Client: The target is a putative pterin-4-alpha-carbinolamine dehydratase: MSEQLTAEAINAALADLPDWKYLEGLVTVYKTSTAADALALIAAIGRIAEEQNHHPDLEWRYNRVFLRYVSHDAGGQVTQRDLAAAKAVSETTAGKGATAQPERYPAS

The starting design is an 81-residue minibinder: MRLTPSAEQERRGDRVRLTIFLRDDDGEEYRLDLELKSSSNFGMNLRVRDYDDDDKAYRIRIRYDADDDRFRVRVYDDDDN

Predicted starting complex, target first:
Amino acid sequence: MSEQLTAEAINAALADLPDWKYLEGLVTVYKTSTAADALALIAAIGRIAEEQNHHPDLEWRYNRVFLRYVSHDAGGQVTQRDLAAAKAVSETTAGKGATAQPERYPAS
Amino acid sequence: MRLTPSAEQERRGDRVRLTIFLRDDDGEEYRLDLELKSSSNFGMNLRVRDYDDDDKAYRIRIRYDADDDRFRVRVYDDDDN
């Protein structure tokens, strides 16, 4: 079953997930060329969330998509489900011209 | 910025194809295409940040209405609820 991950385990996994950072969850920001492209990306993320039955917190601002994955049934901690979701999102965005800017996800 | 939602939906077996159109007050129209399971527990929120004003946000809430067997899309101010 899914288990709570230590910060050390999360940071080790993030070495393979350069799109994401650990900030009270797994977070990133995708920048696209147009607002329509950002909405198309949100639709693709929604498809992944439906397939995995695991949904991120989503925010859209023009040509940017803000994402946060946490496992609420694990007390708001990051689990393997969050890592798998982040990986799937990174894979679906890789050929679509979106740029990951995890440093731009707001700390508060 | 003011978003006016409209939606079209078509059932595809145990899922519904939901196309959401968002029109702003400049007449620009945006399209979000979703395929969703029609579960009474379904709830999706998308926060929208105003491009010109970092302090203003909206929430697009998508819920399944079991009584009418359709999804409903509503837009709320996220600073007043």

How does it sit?

Consultant: All structures and binding effects here are computed predictions, not experimental measurements. The binder's fourth strand pairs with a target strand, with R47 and R49 making backbone hydrogen bonds and each forming a salt bridge to target E59. On its third strand, Y30, L32 and L34 cover a hydrophobic patch formed by target A35, L39, I42, A43 and W60. Binder L36 and F42 rest against target E50.

Client: The first round is R49G in the binder. What happens?

Consultant: Besides its salt bridge, R49 lies against target E59 and R61 and bonds to the backbone of target W60. Glycine brings a large predicted loss, with no reliable binding pose. Removing the side chain probably costs both charge pairing and strand stability.

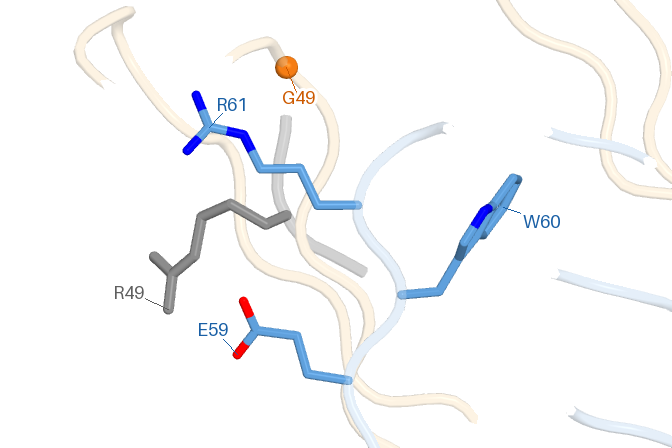
Binder mutation R49G, overlaid on the earlier pose, with the old side chain in gray, the new residue in orange and target E59, W60 and R61 in blue. Only one of the repeated predictions is pictured each time, with dashes for its possible hydrogen bonds; a bond that most other predictions lack is treated as absent in the text.

Client: And R31K/L32A/K37R/R49Y?

Consultant: Binder R31 and K37 graze target L39 and E50 respectively, L32 sits on target I42 and A43, and R49 pairs with target E59. The variant badly underperforms in silico and cannot be placed confidently. I suspect positions 32 and 49, though neither is isolated.

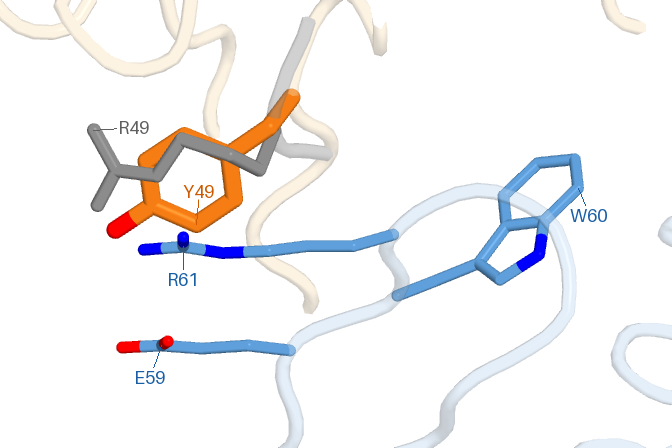
R49Y beside target E59, W60 and R61.

Client: What about D54P, where the loop aspartate forms a salt bridge with target R61?

Consultant: That is a predicted gain and becomes the baseline, the design that later mutations build on. Proline only brushes target R61, and binder L46 loses contact with target I42. The contacts don't explain the gain, but proline may usefully stiffen the loop.

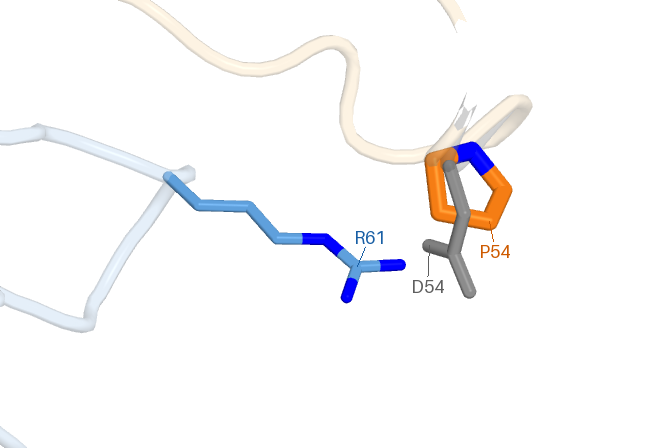
D54P beside target R61.

Client: Next is M44H, on the fourth strand. The methionine just reaches target L58.

Consultant: It outperforms the baseline in silico and is kept alongside D54P. The histidine finds no stable partner, but binder S40 gains a hydrogen bond to target E50, and binder F42 settles against target G46 and L58. Binder L46 leaves target E59. The benefit may be indirect, through the neighboring loop.

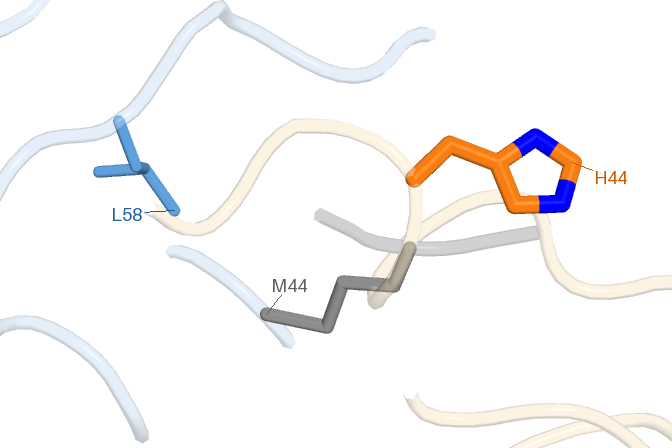
M44H beside target L58.

Client: How does D33R/L36S/H44F/R49Y fare?

Consultant: Binder D33 skims target A43, L36 leans on target E50, H44 has no lasting contact, and R49 pairs with target E59. The set is predicted to be severely damaging, and no convincing pose emerges. Losing R49 is a plausible cause, but the other mutations may contribute.

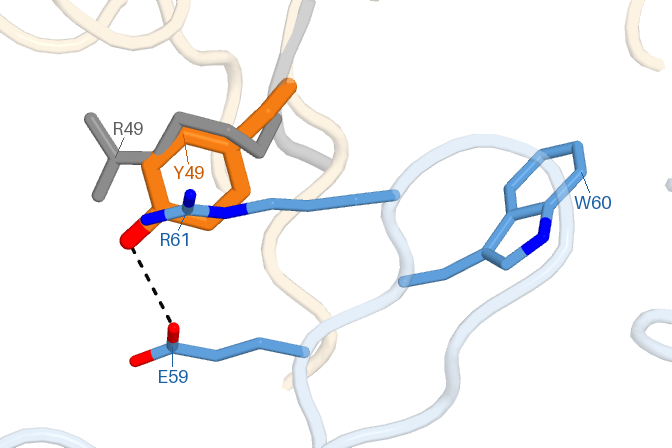
R49Y with target E59, W60 and R61.

Client: And Y30H/R31Q/N45R/D50R?

Consultant: Y30 covers target A35, L39 and W60, while R31 and D50 lightly touch target L39 and R61 respectively. N45 hydrogen-bonds to target D57 and the backbone of target L58. This variant is less likely to bind, by the model. R45 keeps the backbone bond, forms a salt bridge with target D57 and reaches target H55, P56 and H72, but H30 loses target A35. Poorer hydrophobic coverage may outweigh the added contacts, although the effects can't be separated.

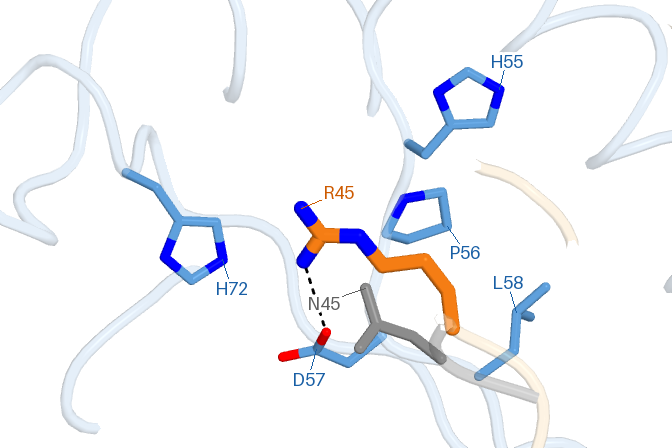
N45R among target H55, P56, D57, L58 and H72.

Client: What does R49D do to the position that pairs with target E59?

Consultant: It causes a large predicted loss. Aspartate keeps the backbone bond to target W60 and forms a salt bridge with target R61, but puts a negative charge beside target E59. Repulsion probably disturbs the pairing, since binder N45 and Y51 lose hydrogen bonds to target L58 and R61.

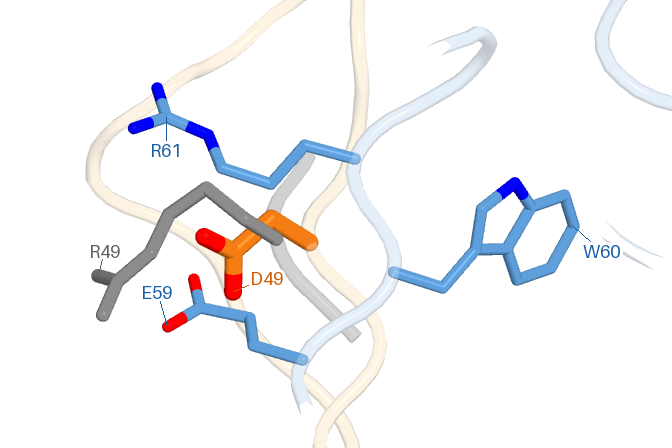
R49D beside target E59, W60 and R61.

Client: N41T changes a loop residue that grazes target H55. Does it matter?

Consultant: It is predicted to be tolerated, without improving on the baseline. Threonine makes the same marginal contact, so little seems to depend on this swap.

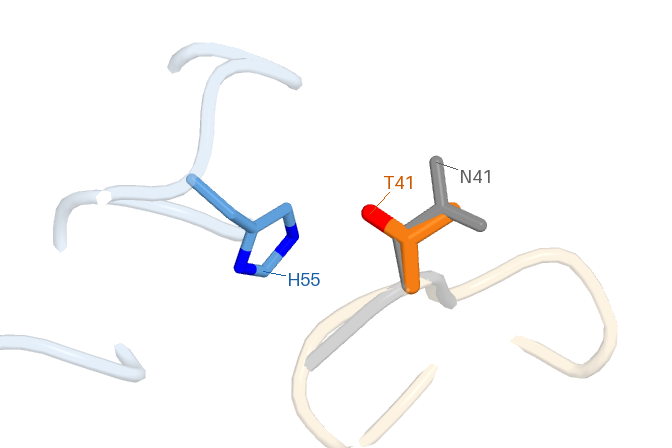
N41T beside target H55.

Client: What about L34F? In this baseline, the leucine only skims target A43.

Consultant: It underperforms in silico. The ring reaches target I42, and hydrogen bonds appear elsewhere, but binder Y30, L32 and F42 lose their packing against target A35, A43 and L58 respectively. The extra bulk probably shifts the fit.

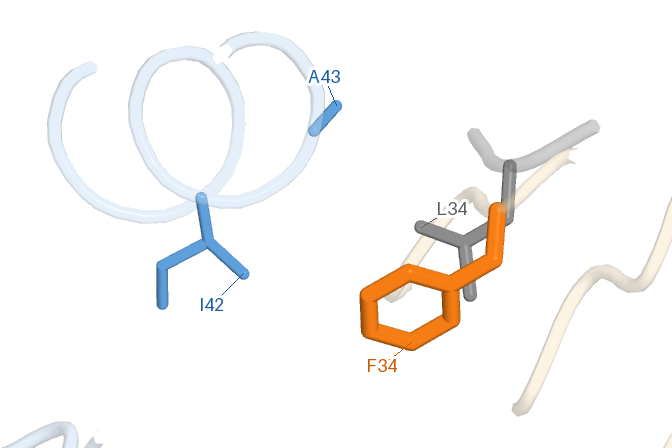
L34F beside target I42 and A43.

Client: And L32W, where the leucine now nestles against target L39, I42 and A43?

Consultant: The model makes it far less likely to bind and gives no dependable pose. Tryptophan is probably too large for the space against this helix.

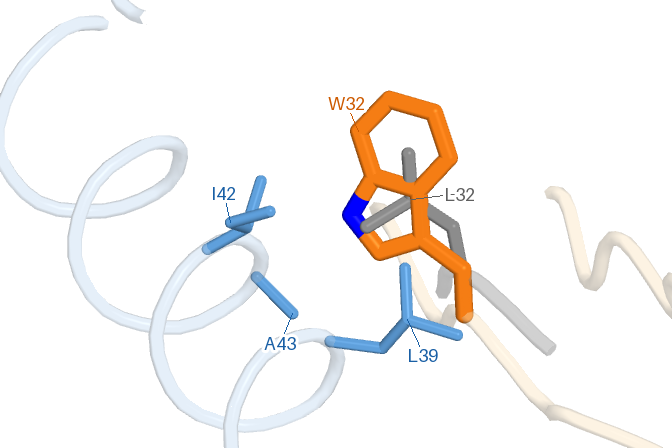
L32W facing target L39, I42 and A43.

Client: On the second strand, R15 has a glancing contact with target E50. How about R15K?

Consultant: The prediction is essentially unchanged, so the baseline stays. Lysine has no steady partner, which suggests that the original contact contributes little.

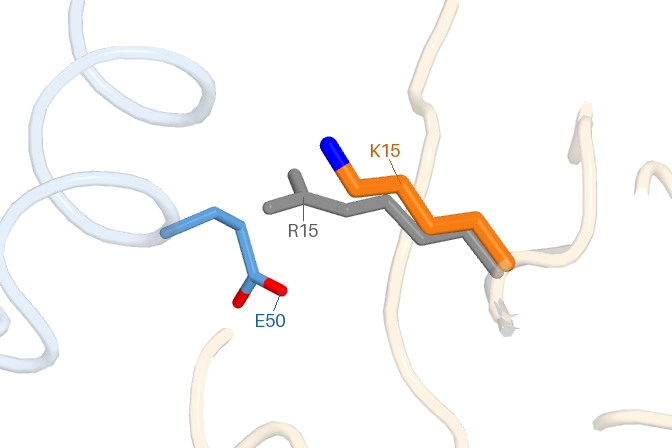
R15K near target E50.

Client: Then R31Y, where the arginine just brushes target L39?

Consultant: It comes out level in silico and isn't kept. Tyrosine touches that leucine just as lightly. Side chains alternate along a strand, so this one probably points away from the patch that its neighbors cover.

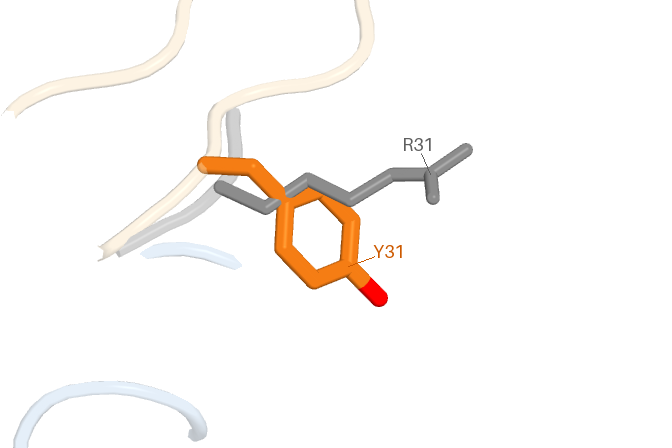
R31Y, with no target residue close enough to draw.

Client: And R31K, replacing the same lightly engaged arginine?

Consultant: There is no real predicted gain or loss, and R31 stays. Lysine still grazes target L39, consistent with a peripheral position. Binder N45 loses its hydrogen bond to target D57 at no apparent cost.

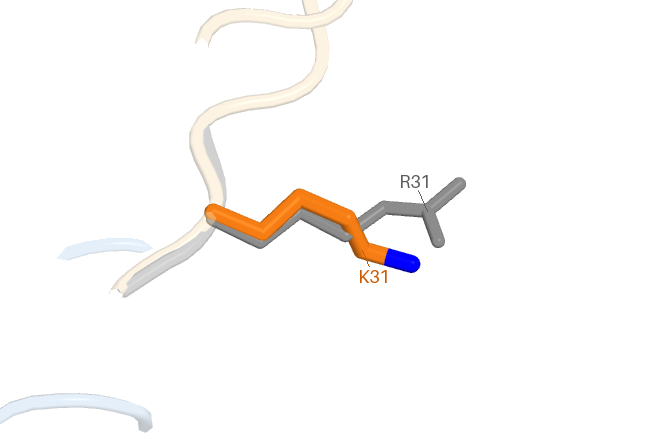
R31K, with no target residue within drawing range.

Client: What happens with L22I/E28R/G43A/Y51D?

Consultant: Binder L22 skims target W60, while E28 and G43 have no stable contacts. Y51 lies against target Y62 and makes a backbone hydrogen bond to target R61. The combination is predicted to be advantageous, and all four mutations enter the baseline.

I22 now presses against target W60, and D51 contacts target R61 and Y62, forming a salt bridge with the arginine. Binder R28 and A43 remain unengaged. Elsewhere, binder K37, H44 and L46 gain contacts with target E50, H55 and E59 respectively, while S40 and F42 lose those acquired with M44H. The tryptophan packing and new charge pair are plausible contributors, but no single mutation can take the credit.

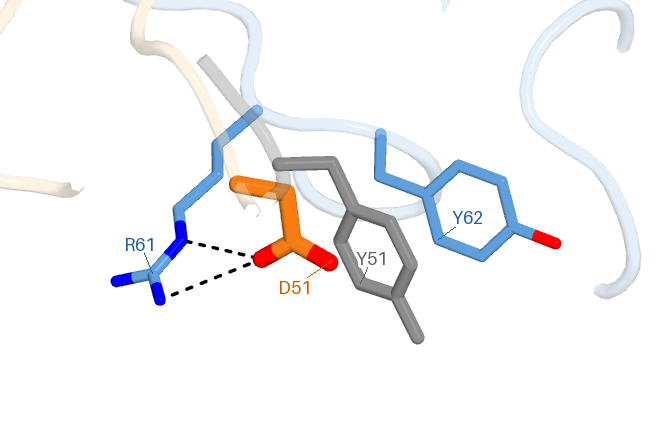
Y51D beside target R61 and Y62.

Client: R17I changes a second-strand residue with no steady target contact. What follows?

Consultant: It is predicted to be tolerated, but isn't carried forward. Isoleucine finds no partner either, presumably because the position lies outside the interface.

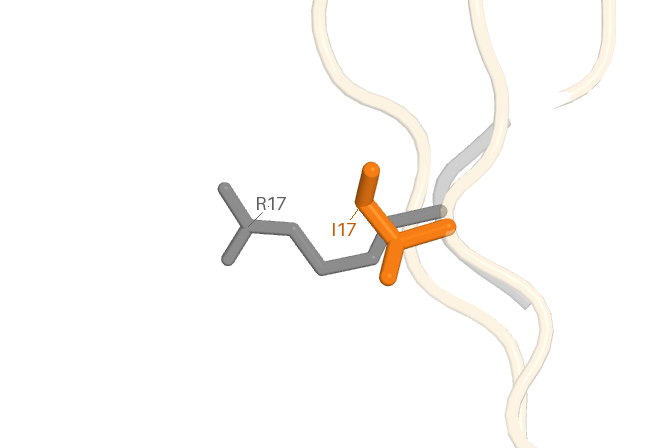
R17I, with no target residue near enough to show.

Client: And M1G, where the terminal methionine also has no lasting contact?

Consultant: That gives a predicted loss. Glycine stays unengaged, while binder D51 gains a backbone hydrogen bond to target R61 and binder P54 loses its packing there. These changes don't clearly explain the result.

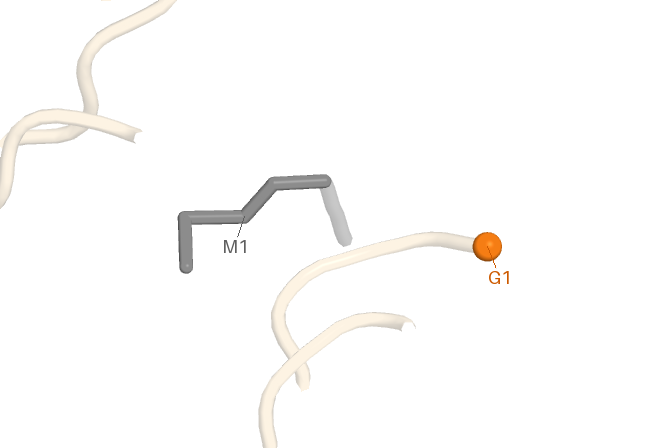
M1G, with the old binder overlaid on the new pose and no target residue close enough to draw.

Client: How does R49F do, replacing the arginine that spans target E59 and R61?

Consultant: It underperforms by a wide margin in silico. Phenylalanine preserves the packing and backbone bond but cannot form the salt bridge with target E59. Binder D51 and P54 also lose their hold on target R61. Together with the other replacements, this suggests that the position needs arginine's charge as well as its reach.

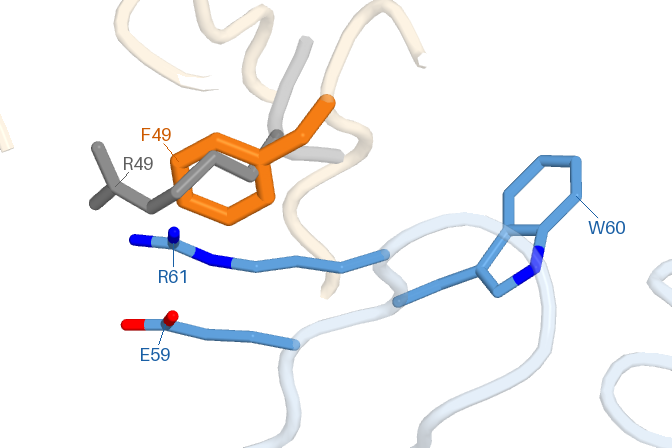
R49F beside target E59, W60 and R61.

Client: What about Y30V? The tyrosine lies across target A35, L39 and W60.

Consultant: The predicted loss is large, and no trustworthy pose remains. Valine is probably too short to span the gap between the target's helix and its tryptophan.

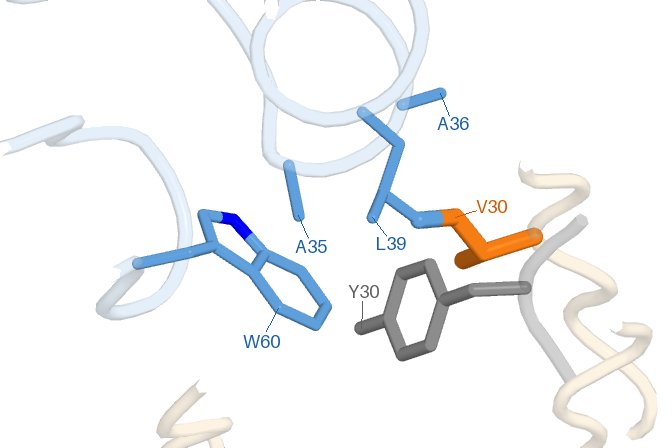
Y30V with target A35, A36, L39 and W60.

Client: And Y30L, on that same patch?

Consultant: Leucine is also predicted to be severely damaging. It keeps target L39 and W60 and trades target A35 for A36, so hydrophobic contact alone seems insufficient. A broad aromatic ring may fit best, which would agree with the milder loss in the round containing Y30H.

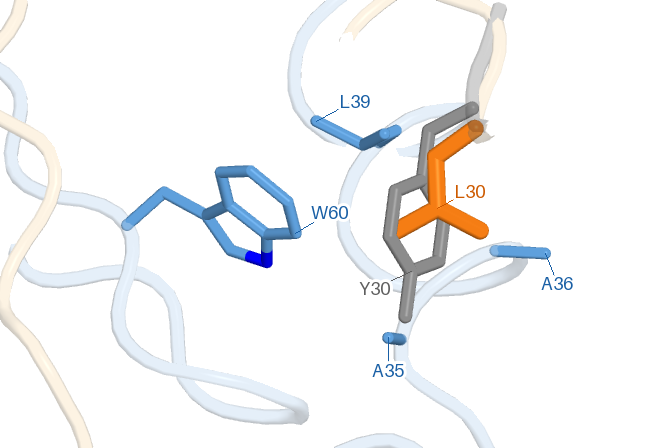
Y30L with target A35, A36, L39 and W60.

Client: Which design comes out best overall?

Consultant: The one carrying L22I/E28R/G43A/M44H/Y51D/D54P. It far outperforms the start in silico and has a confidently predicted interface.

Its sequence is: MRLTPSAEQERRGDRVRLTIFIRDDDGREYRLDLELKSSSNFAHNLRVRDDDDPDKAYRIRIRYDADDDRFRVRVYDDDDN

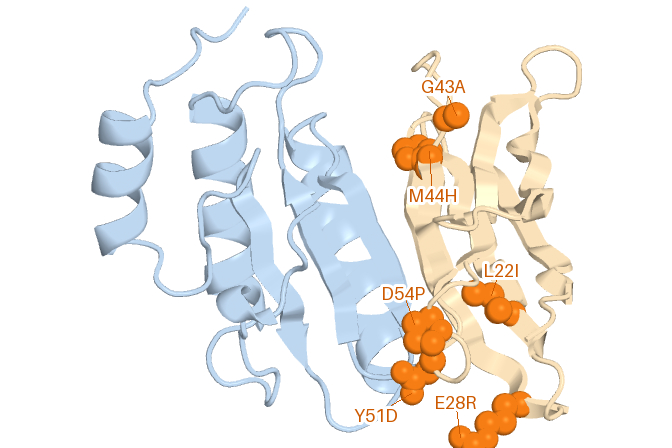
The final complex, with the target in pale blue, the binder in pale orange and side chains that differ from the start as orange spheres.

Client: So what does this target want from a binder?

Consultant: The predictions favor a binder strand paired with the backbone of target L58 and W60, with arginines at binder positions 47 and 49 meeting target E59. Every variant replacing R49 shows a large predicted loss, whereas the case for R47 rests on contacts alone.

They also favor a closely fitted hydrophobic face, with tyrosine at binder position 30 and leucines at 32 and 34 along the target helix, and binder I22 and V48 against target W60. Around the edges, the preferred design has H44 by target H55, and P54 and an acidic D51 by target R61, although I22 and D51 are supported only as part of a group. Binder positions 15, 17, 31 and 41 tolerate the replacements tried.

By the model, the things to avoid are a neutral or acidic residue at binder position 49, an aliphatic one at 30, and bulky rings at 32 or 34.